Interviewer: This site mixes exposed hydrophobic side chains with charged ones, so a binder has to cover greasy helical surface while accommodating groups that prefer water. The target is a helix-turn-helix conjugative transposon-like domain-containing protein from Paenibacillus, possibly just one domain of it.

Target sequence: MEKKVPQISLSEDEFIELLLLARQNNKEATLRLIQHFEDDILYLSKFINMPSEDAVQSIKLELLQLIKHGSYGCITSD

Starting nanobody: QVQLVESGGGLVQAEGSLRLSCLVSGDTSGALFIGWYRQAPGKQREFVARIEPFGRAYYADSVRGRFTISKDNSKKTLYLQMGSLQPEDTAVYYCRLFSYGDYWGQGTQVTVSS

A model of the two together, with the target as the first chain:
């Protein structure tokens, strides 16, 4: 419940750097990005008609594909 | 190809308000974020606000509480509602879409007089 709030809040420059590193298959940057989006992923998982753990994994996979490949049909609507 | 066209800039008195628009044409699927940046004369371009893939908005500390970023997907338009404007907000404001490519608009001038 109550945890030390680490430096999960990213500056703009740090956020962009992590995105670029994750595109280059940097695992640490990828994990930090997942952490950055964790609350959003958990929130969105509640609206997907599947078990919670599967929904979370599905959203994580789509996010990773978006970051690494710019996949169409992505999480951002349009 | 993605194209971004800003509008809504102008001259406004301190404590005034403006709403900037950014019309996006082309395929915006796959965007990692869309946002606003600004550049004052003689300064480096700086972050103002962005919307991330899941819809969460982030703001620079200098504008938090005064500016609101939003988008209307049906109109393919990104907005920046700017309130409580101060002379230090004077800058050229740029729309940016960061997807697989990195796209910028041409900018719109905002001038806040004291």
């Amino acid at each position: 419940m109550e945890k030390k709030v680490p430096q999960i809040s990213l500056s703009e420059d740090e956020f962009i750097e992590l995105l670029l590193l994750a595109r280059q298959n940097n695992k640490e940057a990828t994990l930090r990005l997942i952490q950055h989006f964790e609350d959003d992923i958990l929130y969105l998982s509640k609206f997907i008609n599947m078990p919670s753990e599967d929904a979370v994994q599905s959203i994580k996979l789509e996010l990773l594909q978006l970051i690494k490949h710019g996949s169409y049909g992505c999480i951002t609507s349009d | 190809q993605v194209q971004l066209v800003e509008s809504g800039g102008g001259l406004v008195q301190a404590e005034g308000s403006l709403r900037l628009s950014c019309l996006v044409s082309g395929d915006t699927s796959g965007a990692l974020f869309i946002g606003w940046y600004r550049q004052a004369p003689g300064k480096q371009r700086e972050f103002v606000a962005r919307i991330e893939p899941f819809g969460r908005a982030y703001y620079a500390d200098s504008v938090r509480g005064r500016f609101t970023i939003s988008k209307d997907n049906s109109k393919k338009t990104l907005y920046l509602q700017m309130g409580s404007l101060q002379p230090e907000d004077t800058a050229v404001y740029y729309c940016r879409l960061f997807s697989y490519g990195d796209y910028w608009g041409q900018g719109t001038q905002v001038t806040v007089s004291s």

How do they meet?

Designer: Every statement about binding here, like every structure, comes from computation rather than measurement. Numbering runs sequentially along each chain, without an antibody scheme.

Among the nanobody's binding loops, CDR1 sets Leu32 and Phe33 against hydrophobic surface around target Leu19. CDR2 puts Phe54 into a patch including target Phe37, Leu44 and Leu63, while its Arg50 and Arg56 form salt bridges with target Glu12 and Asp40, respectively. CDR3 lays Phe98 over target Leu19 and Leu20. This is the first baseline, the design that each variant is built from and compared with until a better one replaces it.

Interviewer: What does Arg50Gly + Tyr100Trp do?

Designer: It is predicted to bind far worse. In the baseline, Arg50 pairs with target Glu12 and leans on target Phe15, while Tyr100 meets target His69 and Gly70. The variant cannot be placed reliably, so its contacts are unknown. Losing arginine's charge and long side chain is a plausible cause, but the bulkier tryptophan could contribute.

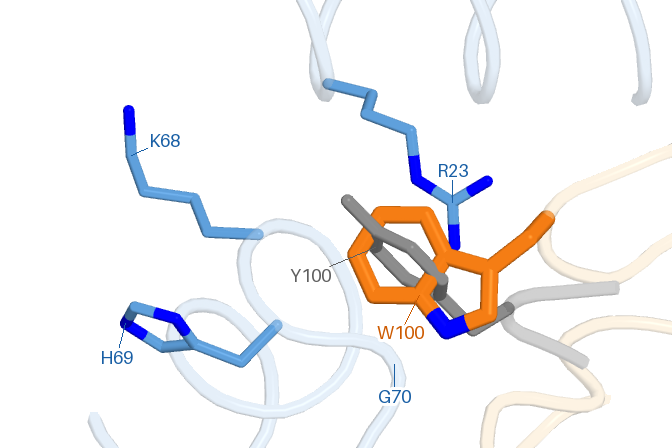
Binder Tyr100Trp near target Arg23, His69 and Gly70, with the old side chain gray, the new one orange and target residues blue. Each close-up shows one of several predicted models, with close polar atoms joined by dashes; the text counts only contacts that most of the models share.

Interviewer: And Ser29Tyr + Arg56Gly?

Designer: This variant is predicted to bind worse. Tyr29 reaches target His69, but Gly56 gives up the salt bridge to target Asp40. The binder shifts, gaining CDR1 hydrogen bonds to target Arg23 and Ser71 while Leu32 and Pro53 leave target Leu66. The gains apparently fail to cover the losses.

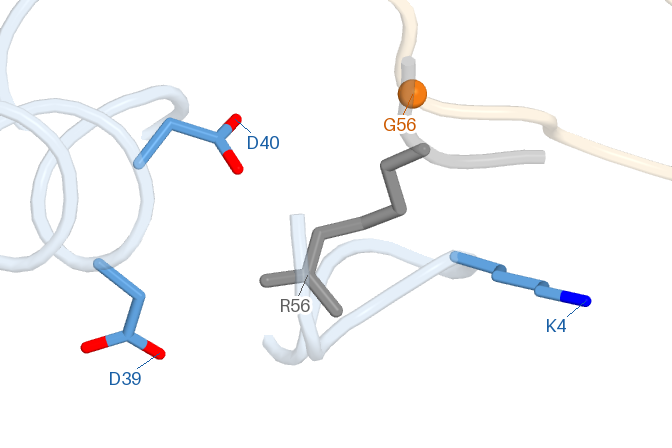
Binder Arg56Gly beside target Asp39 and Asp40.

Interviewer: How about Gly30Leu + Phe54Leu?

Designer: Predicted binding is far worse, and no dependable arrangement emerges. Gly30 only grazes target Leu66 and Ser71 in the baseline, whereas Phe54 lies against target Phe37, Asp40, Leu44, Ile59 and Leu63. Leucine may cover that patch less well than a flat ring, or position 30 may lack room for it.

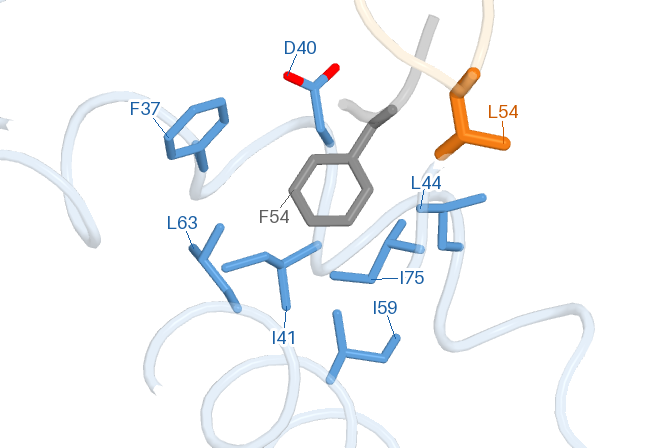
Binder Phe54Leu, overlaid on the baseline pose, among target Phe37, Leu44, Ile59 and Leu63.

Interviewer: What happens with Thr28Leu + Arg56Asn?

Designer: The pair is predicted to bind worse. Thr28 only brushes target Thr76, and Leu28 finds no lasting partner. Asn56 still reaches target Asp40, but a neutral hydrogen bond replaces the salt bridge, which probably weakens the attraction.

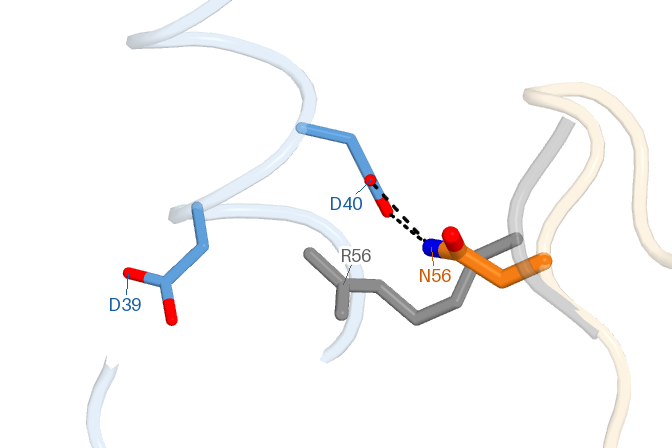
Binder Arg56Asn with target Asp39 and Asp40.

Interviewer: And Arg50Gln + Glu52Ser?

Designer: That is predicted to bind far worse, with no trustworthy placement. Arg50's contacts with target Glu12 and Phe15 are at stake, along with those of Glu52, which hydrogen-bonds to target His36 and rests against target Phe15 and Phe37. Shortening both side chains may undermine this part of CDR2.

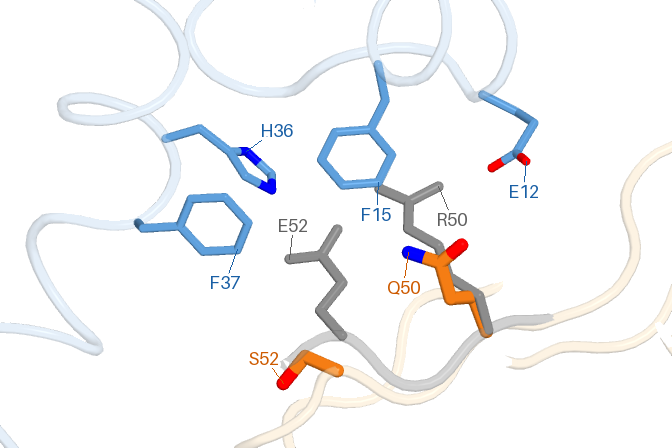
Binder Arg50Gln + Glu52Ser, overlaid on the baseline pose, near target Glu12, Phe15, His36 and Phe37.

Interviewer: What comes of Gly30Ser + Tyr58Phe?

Designer: Predicted binding is about the same, so the baseline stays. Ser30 settles against target Gly70, and Phe58 keeps tyrosine's contact with target His36. That suggests the ring at 58 matters more than its hydroxyl.

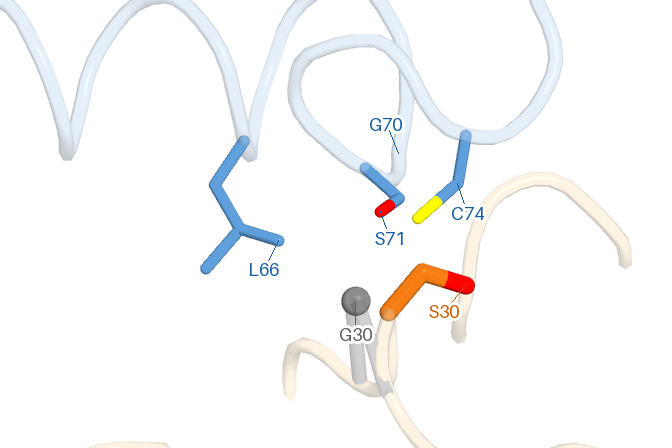
Binder Gly30Ser near target Leu66, Gly70 and Ser71.

Interviewer: What about Arg56His alone?

Designer: It is predicted to bind worse. The salt bridge with target Asp40 again becomes a hydrogen bond, this time with no second edit to blame. Histidine is shorter and mostly neutral. Together with the glycine and asparagine variants, this suggests that the target's acid favors a long, positively charged partner.

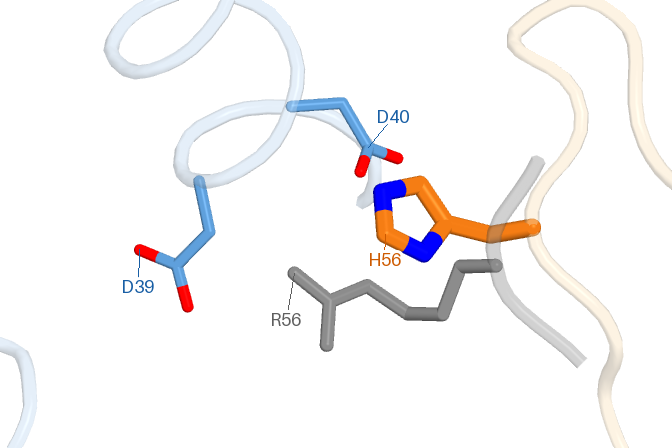
Binder Arg56His next to target Asp39 and Asp40.

Interviewer: And Glu52Ser by itself?

Designer: The prediction is worse binding. Glu52 sits close to the like charge of target Asp40, so removing it might seem helpful. But serine keeps only the contact with target Phe37, losing target Phe15 and the hydrogen bond to target His36. Binder Tyr58 also trades target His36 for a hydrogen bond to target Asp40, and binder Arg96 meets target Ile16. Glutamate's fit seems to outweigh its electrostatic cost.

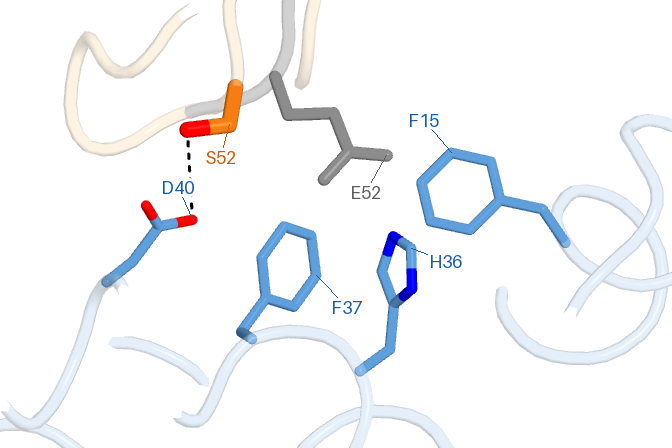
Binder Glu52Ser among target Phe15, His36, Phe37 and Asp40.

Interviewer: How does Tyr100Val fare?

Designer: It is predicted to bind better and becomes the baseline. Tyrosine lies against target His69 and Gly70, and the smaller valine keeps the packing against that histidine. The contacts alone do not explain the gain.

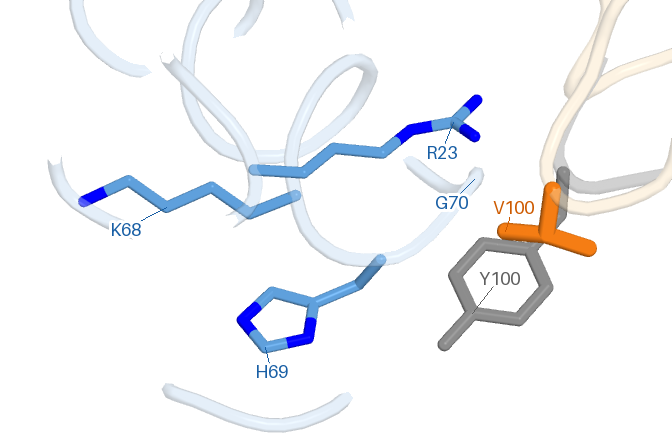
Binder Tyr100Val near target Arg23, His69 and Gly70.

Interviewer: What does Phe54Ile + Arg96Trp give?

Designer: Far worse predicted binding, in a different orientation. Ile54 leaves the hydrophobic patch for target Asp39 and Asp40, with a backbone hydrogen bond to the latter. Trp96 meets target Tyr72, whereas arginine only skimmed target Glu12 and Ile16. Either the lost ring at 54 or the added bulk at 96 could drive the rearrangement.

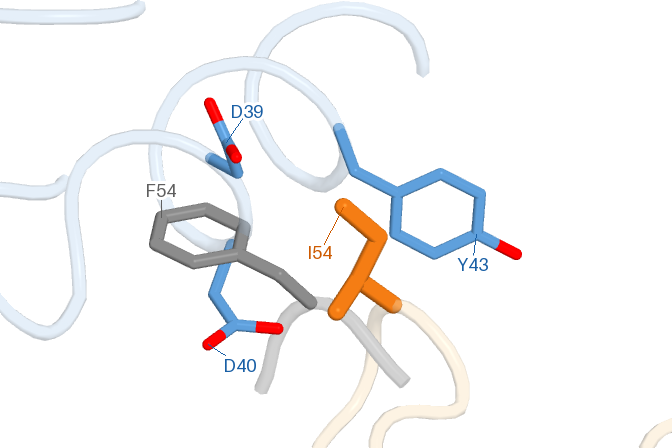
Binder Phe54Ile, with the old binder overlaid on the new pose, near target Asp39, Asp40 and Tyr43.

Interviewer: And Pro53Ile + Phe54Tyr?

Designer: This one is predicted to bind better, and both edits join Val100 in the baseline. Ile53 touches target Phe37 and Leu66, as proline did. Tyr54 keeps target Phe37, Asp40, Leu44 and Leu63 but loses target Ile59, and binder Val100 lets go of target His69. Isoleucine may relax the loop, or a ring with a polar tip may suit a greasy patch bordered by an acid. Neither edit can be credited alone.

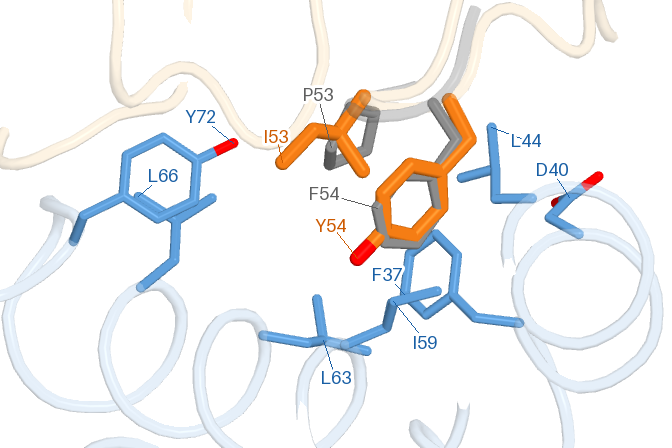
Binder Pro53Ile + Phe54Tyr among target Phe37, Asp40, Leu44, Leu63 and Leu66.

Interviewer: What about Ser29Gly + Phe98Trp?

Designer: Predicted binding is better, so both are carried forward. Trp98 covers target Leu19, Leu20 and Arg23, as phenylalanine does in the preceding baseline, perhaps more fully with its larger ring. Position 29 moves from grazing target Tyr72 to grazing target Gly70 and Ser71, and glycine may help the loop bend. Packing is lost between Glu52 and target Phe15, and between Val100 and target Gly70, so the gain has no clear source in the contacts.

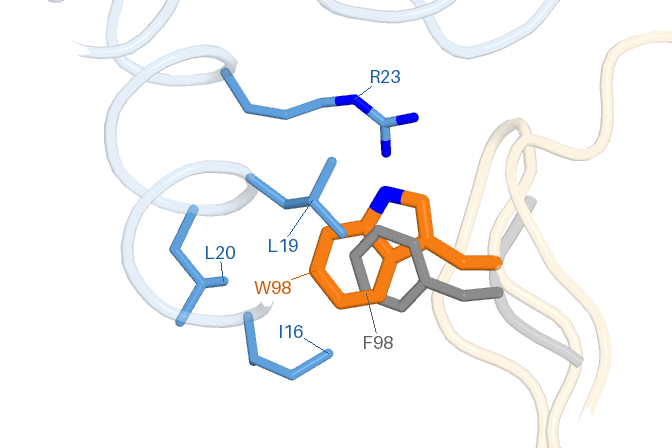
Binder Phe98Trp beside target Ile16, Leu19, Leu20 and Arg23.

Interviewer: How does Thr28Phe + Val100Tyr compare?

Designer: It is predicted to bind about as well, and neither edit is kept. Position 28 has no steady partner either way. Tyr100 retains valine's backbone hydrogen bond to target Arg23, but exchanges a backbone-to-backbone bond with target Gly70 for packing against target Gly70 and Ser71.

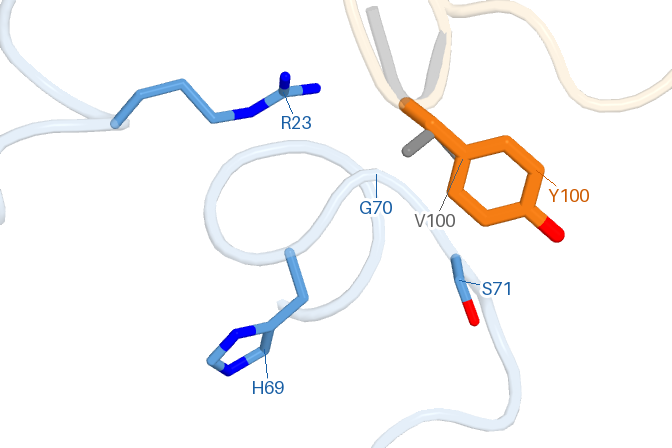
Binder Val100Tyr near target Arg23, Gly70 and Ser71.

Interviewer: And Gly29Pro + Arg50Lys?

Designer: The variant is predicted to bind far worse, and its position on the target is uncertain. In this baseline Gly29 lies lightly by target Gly70 and Ser71, and Arg50 rests on target Phe15 without its original salt bridge. Proline could constrain CDR1, while lysine lacks arginine's flat end for lying against a ring.

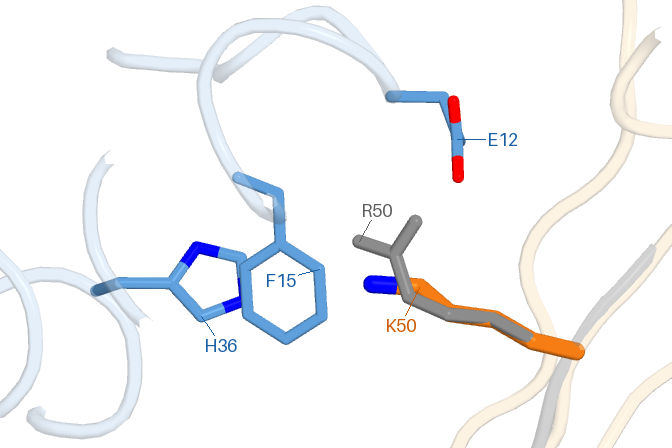
Binder Arg50Lys, overlaid on the baseline pose, near target Glu12, Phe15 and His36.

Interviewer: What does Val100Tyr do on its own?

Designer: Predicted binding is essentially unchanged, and valine stays. Tyrosine again keeps the bond to target Arg23 and swaps the one to target Gly70 for packing there and at target Ser71. Valine's earlier advantage therefore seems to depend on the surrounding sequence.

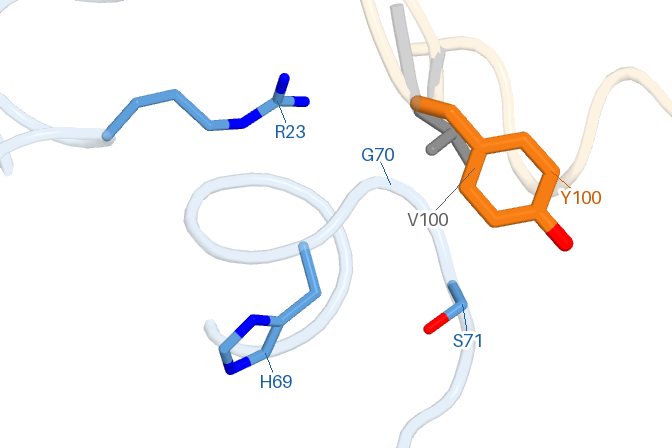
Binder Val100Tyr with target Arg23, His69, Gly70 and Ser71.

Interviewer: What happens with Gly29Tyr + Phe33Tyr?

Designer: It is predicted to bind far worse, despite new contacts. Tyr29 hydrogen-bonds to target Glu62 and touches target Tyr72, and Glu52 regains target Phe15. Tyr33 keeps target Phe15 and Ile16 but gives up target Leu19 while hydrogen-bonding to target Glu12. The hydroxyl may draw the ring off its hydrophobic seat, or the loop may need glycine. A new hydrogen bond need not pay, since both partners must give up water to form it.

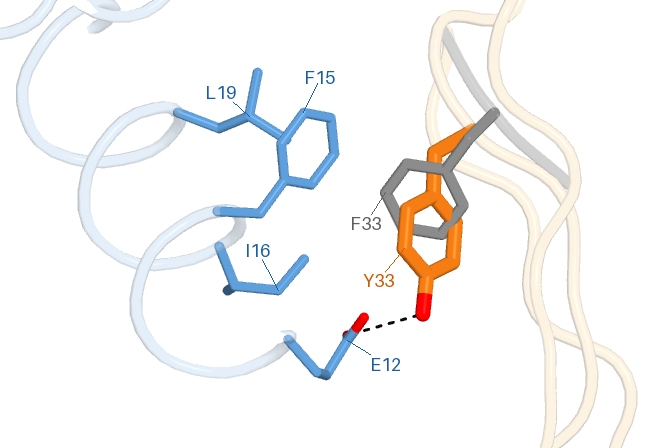
Binder Phe33Tyr among target Glu12, Phe15, Ile16 and Leu19.

Interviewer: And Gly29Leu + Ser99Ala?

Designer: Binding is predicted to be far worse, and the binder shifts. Ala99 preserves serine's backbone hydrogen bond to target Arg23, while Leu29 loses glycine's faint touch on target Gly70 and Ser71. Trouble with bulk at 29 would fit the tyrosine and proline variants too, though none changes that position alone.

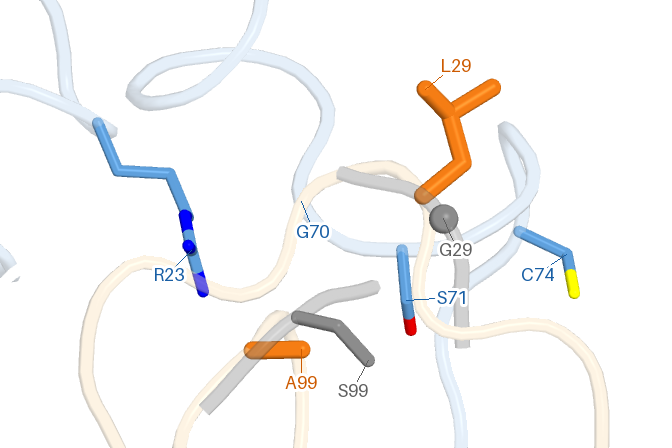
Binder Gly29Leu + Ser99Ala near target Arg23, Gly70, Ser71 and Cys74.

Interviewer: How about Glu52Ser + Tyr54Ser?

Designer: That pair is predicted to bind far worse, with no convincing placement. It removes the glutamate that bonds to target His36 and the ring that covers target Phe37, Leu44 and Leu63. Ser52 is already unfavorable in the starting design, and Ser54 is probably too small and polar for the patch.

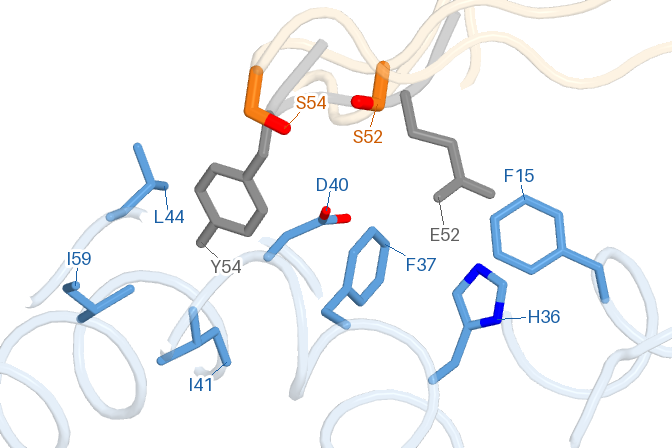
Binder Glu52Ser + Tyr54Ser, overlaid on the baseline pose, near target His36, Phe37, Asp40 and Leu44.

Interviewer: And Arg50Lys alone?

Designer: Lysine is predicted to bind worse. It forms a salt bridge with target Glu12, and Trp98 picks up target Ile16, but arginine's contact with target Phe15 disappears. Positive charge alone is apparently insufficient, and arginine's shape against that ring may matter more.

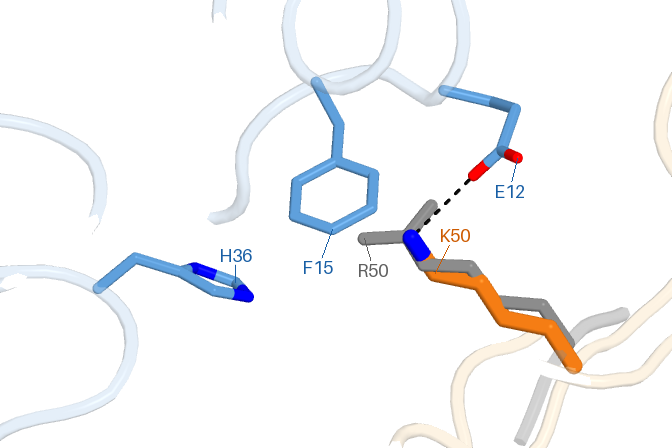
Binder Arg50Lys beside target Glu12, Phe15 and His36.

Interviewer: Which design comes out best overall?

Designer: The one carrying Ser29Gly + Pro53Ile + Phe54Tyr + Phe98Trp + Tyr100Val. It is predicted to bind far better than the start, with a confidently modelled interface.

Final sequence: QVQLVESGGGLVQAEGSLRLSCLVSGDTGGALFIGWYRQAPGKQREFVARIEIYGRAYYADSVRGRFTISKDNSKKTLYLQMGSLQPEDTAVYYCRLWSVGDYWGQGTQVTVSS

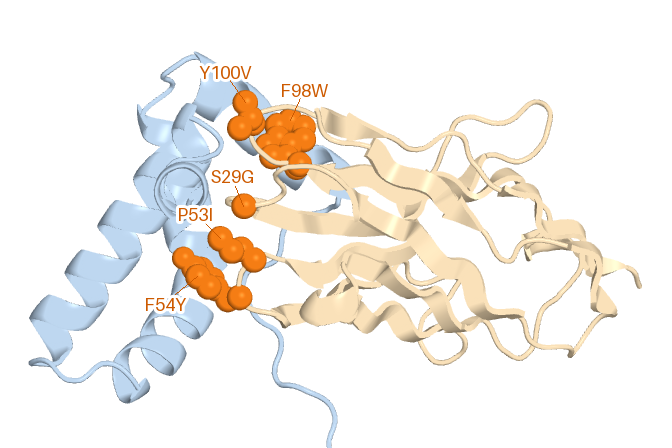
The final complex, with the target pale blue, the binder pale orange and side chains that differ from the start as orange spheres.

Interviewer: So what does this target want from a binder?

Designer: The predictions favor aromatic rings on its hydrophobic helices: Phe33 on target Phe15, Ile16 and Leu19; Tyr54, beside Ile53, on the patch around target Phe37; and Trp98 on target Leu19, Leu20 and Arg23. Single edits support Arg50 against target Phe15, Glu52 bonded to target His36 and Arg56 paired with target Asp40. Binder Leu32, Tyr37 and Phe47 also make contact, but are never varied.

Positions 99 and 100 supply backbone hydrogen bonds, and in the final design 100 accepts valine or tyrosine. On the evidence of paired edits, the predictions favor keeping 29 small, 33 nonpolar and 54 aromatic. They disfavor neutral replacements at 56, serine at 52 and even lysine at 50.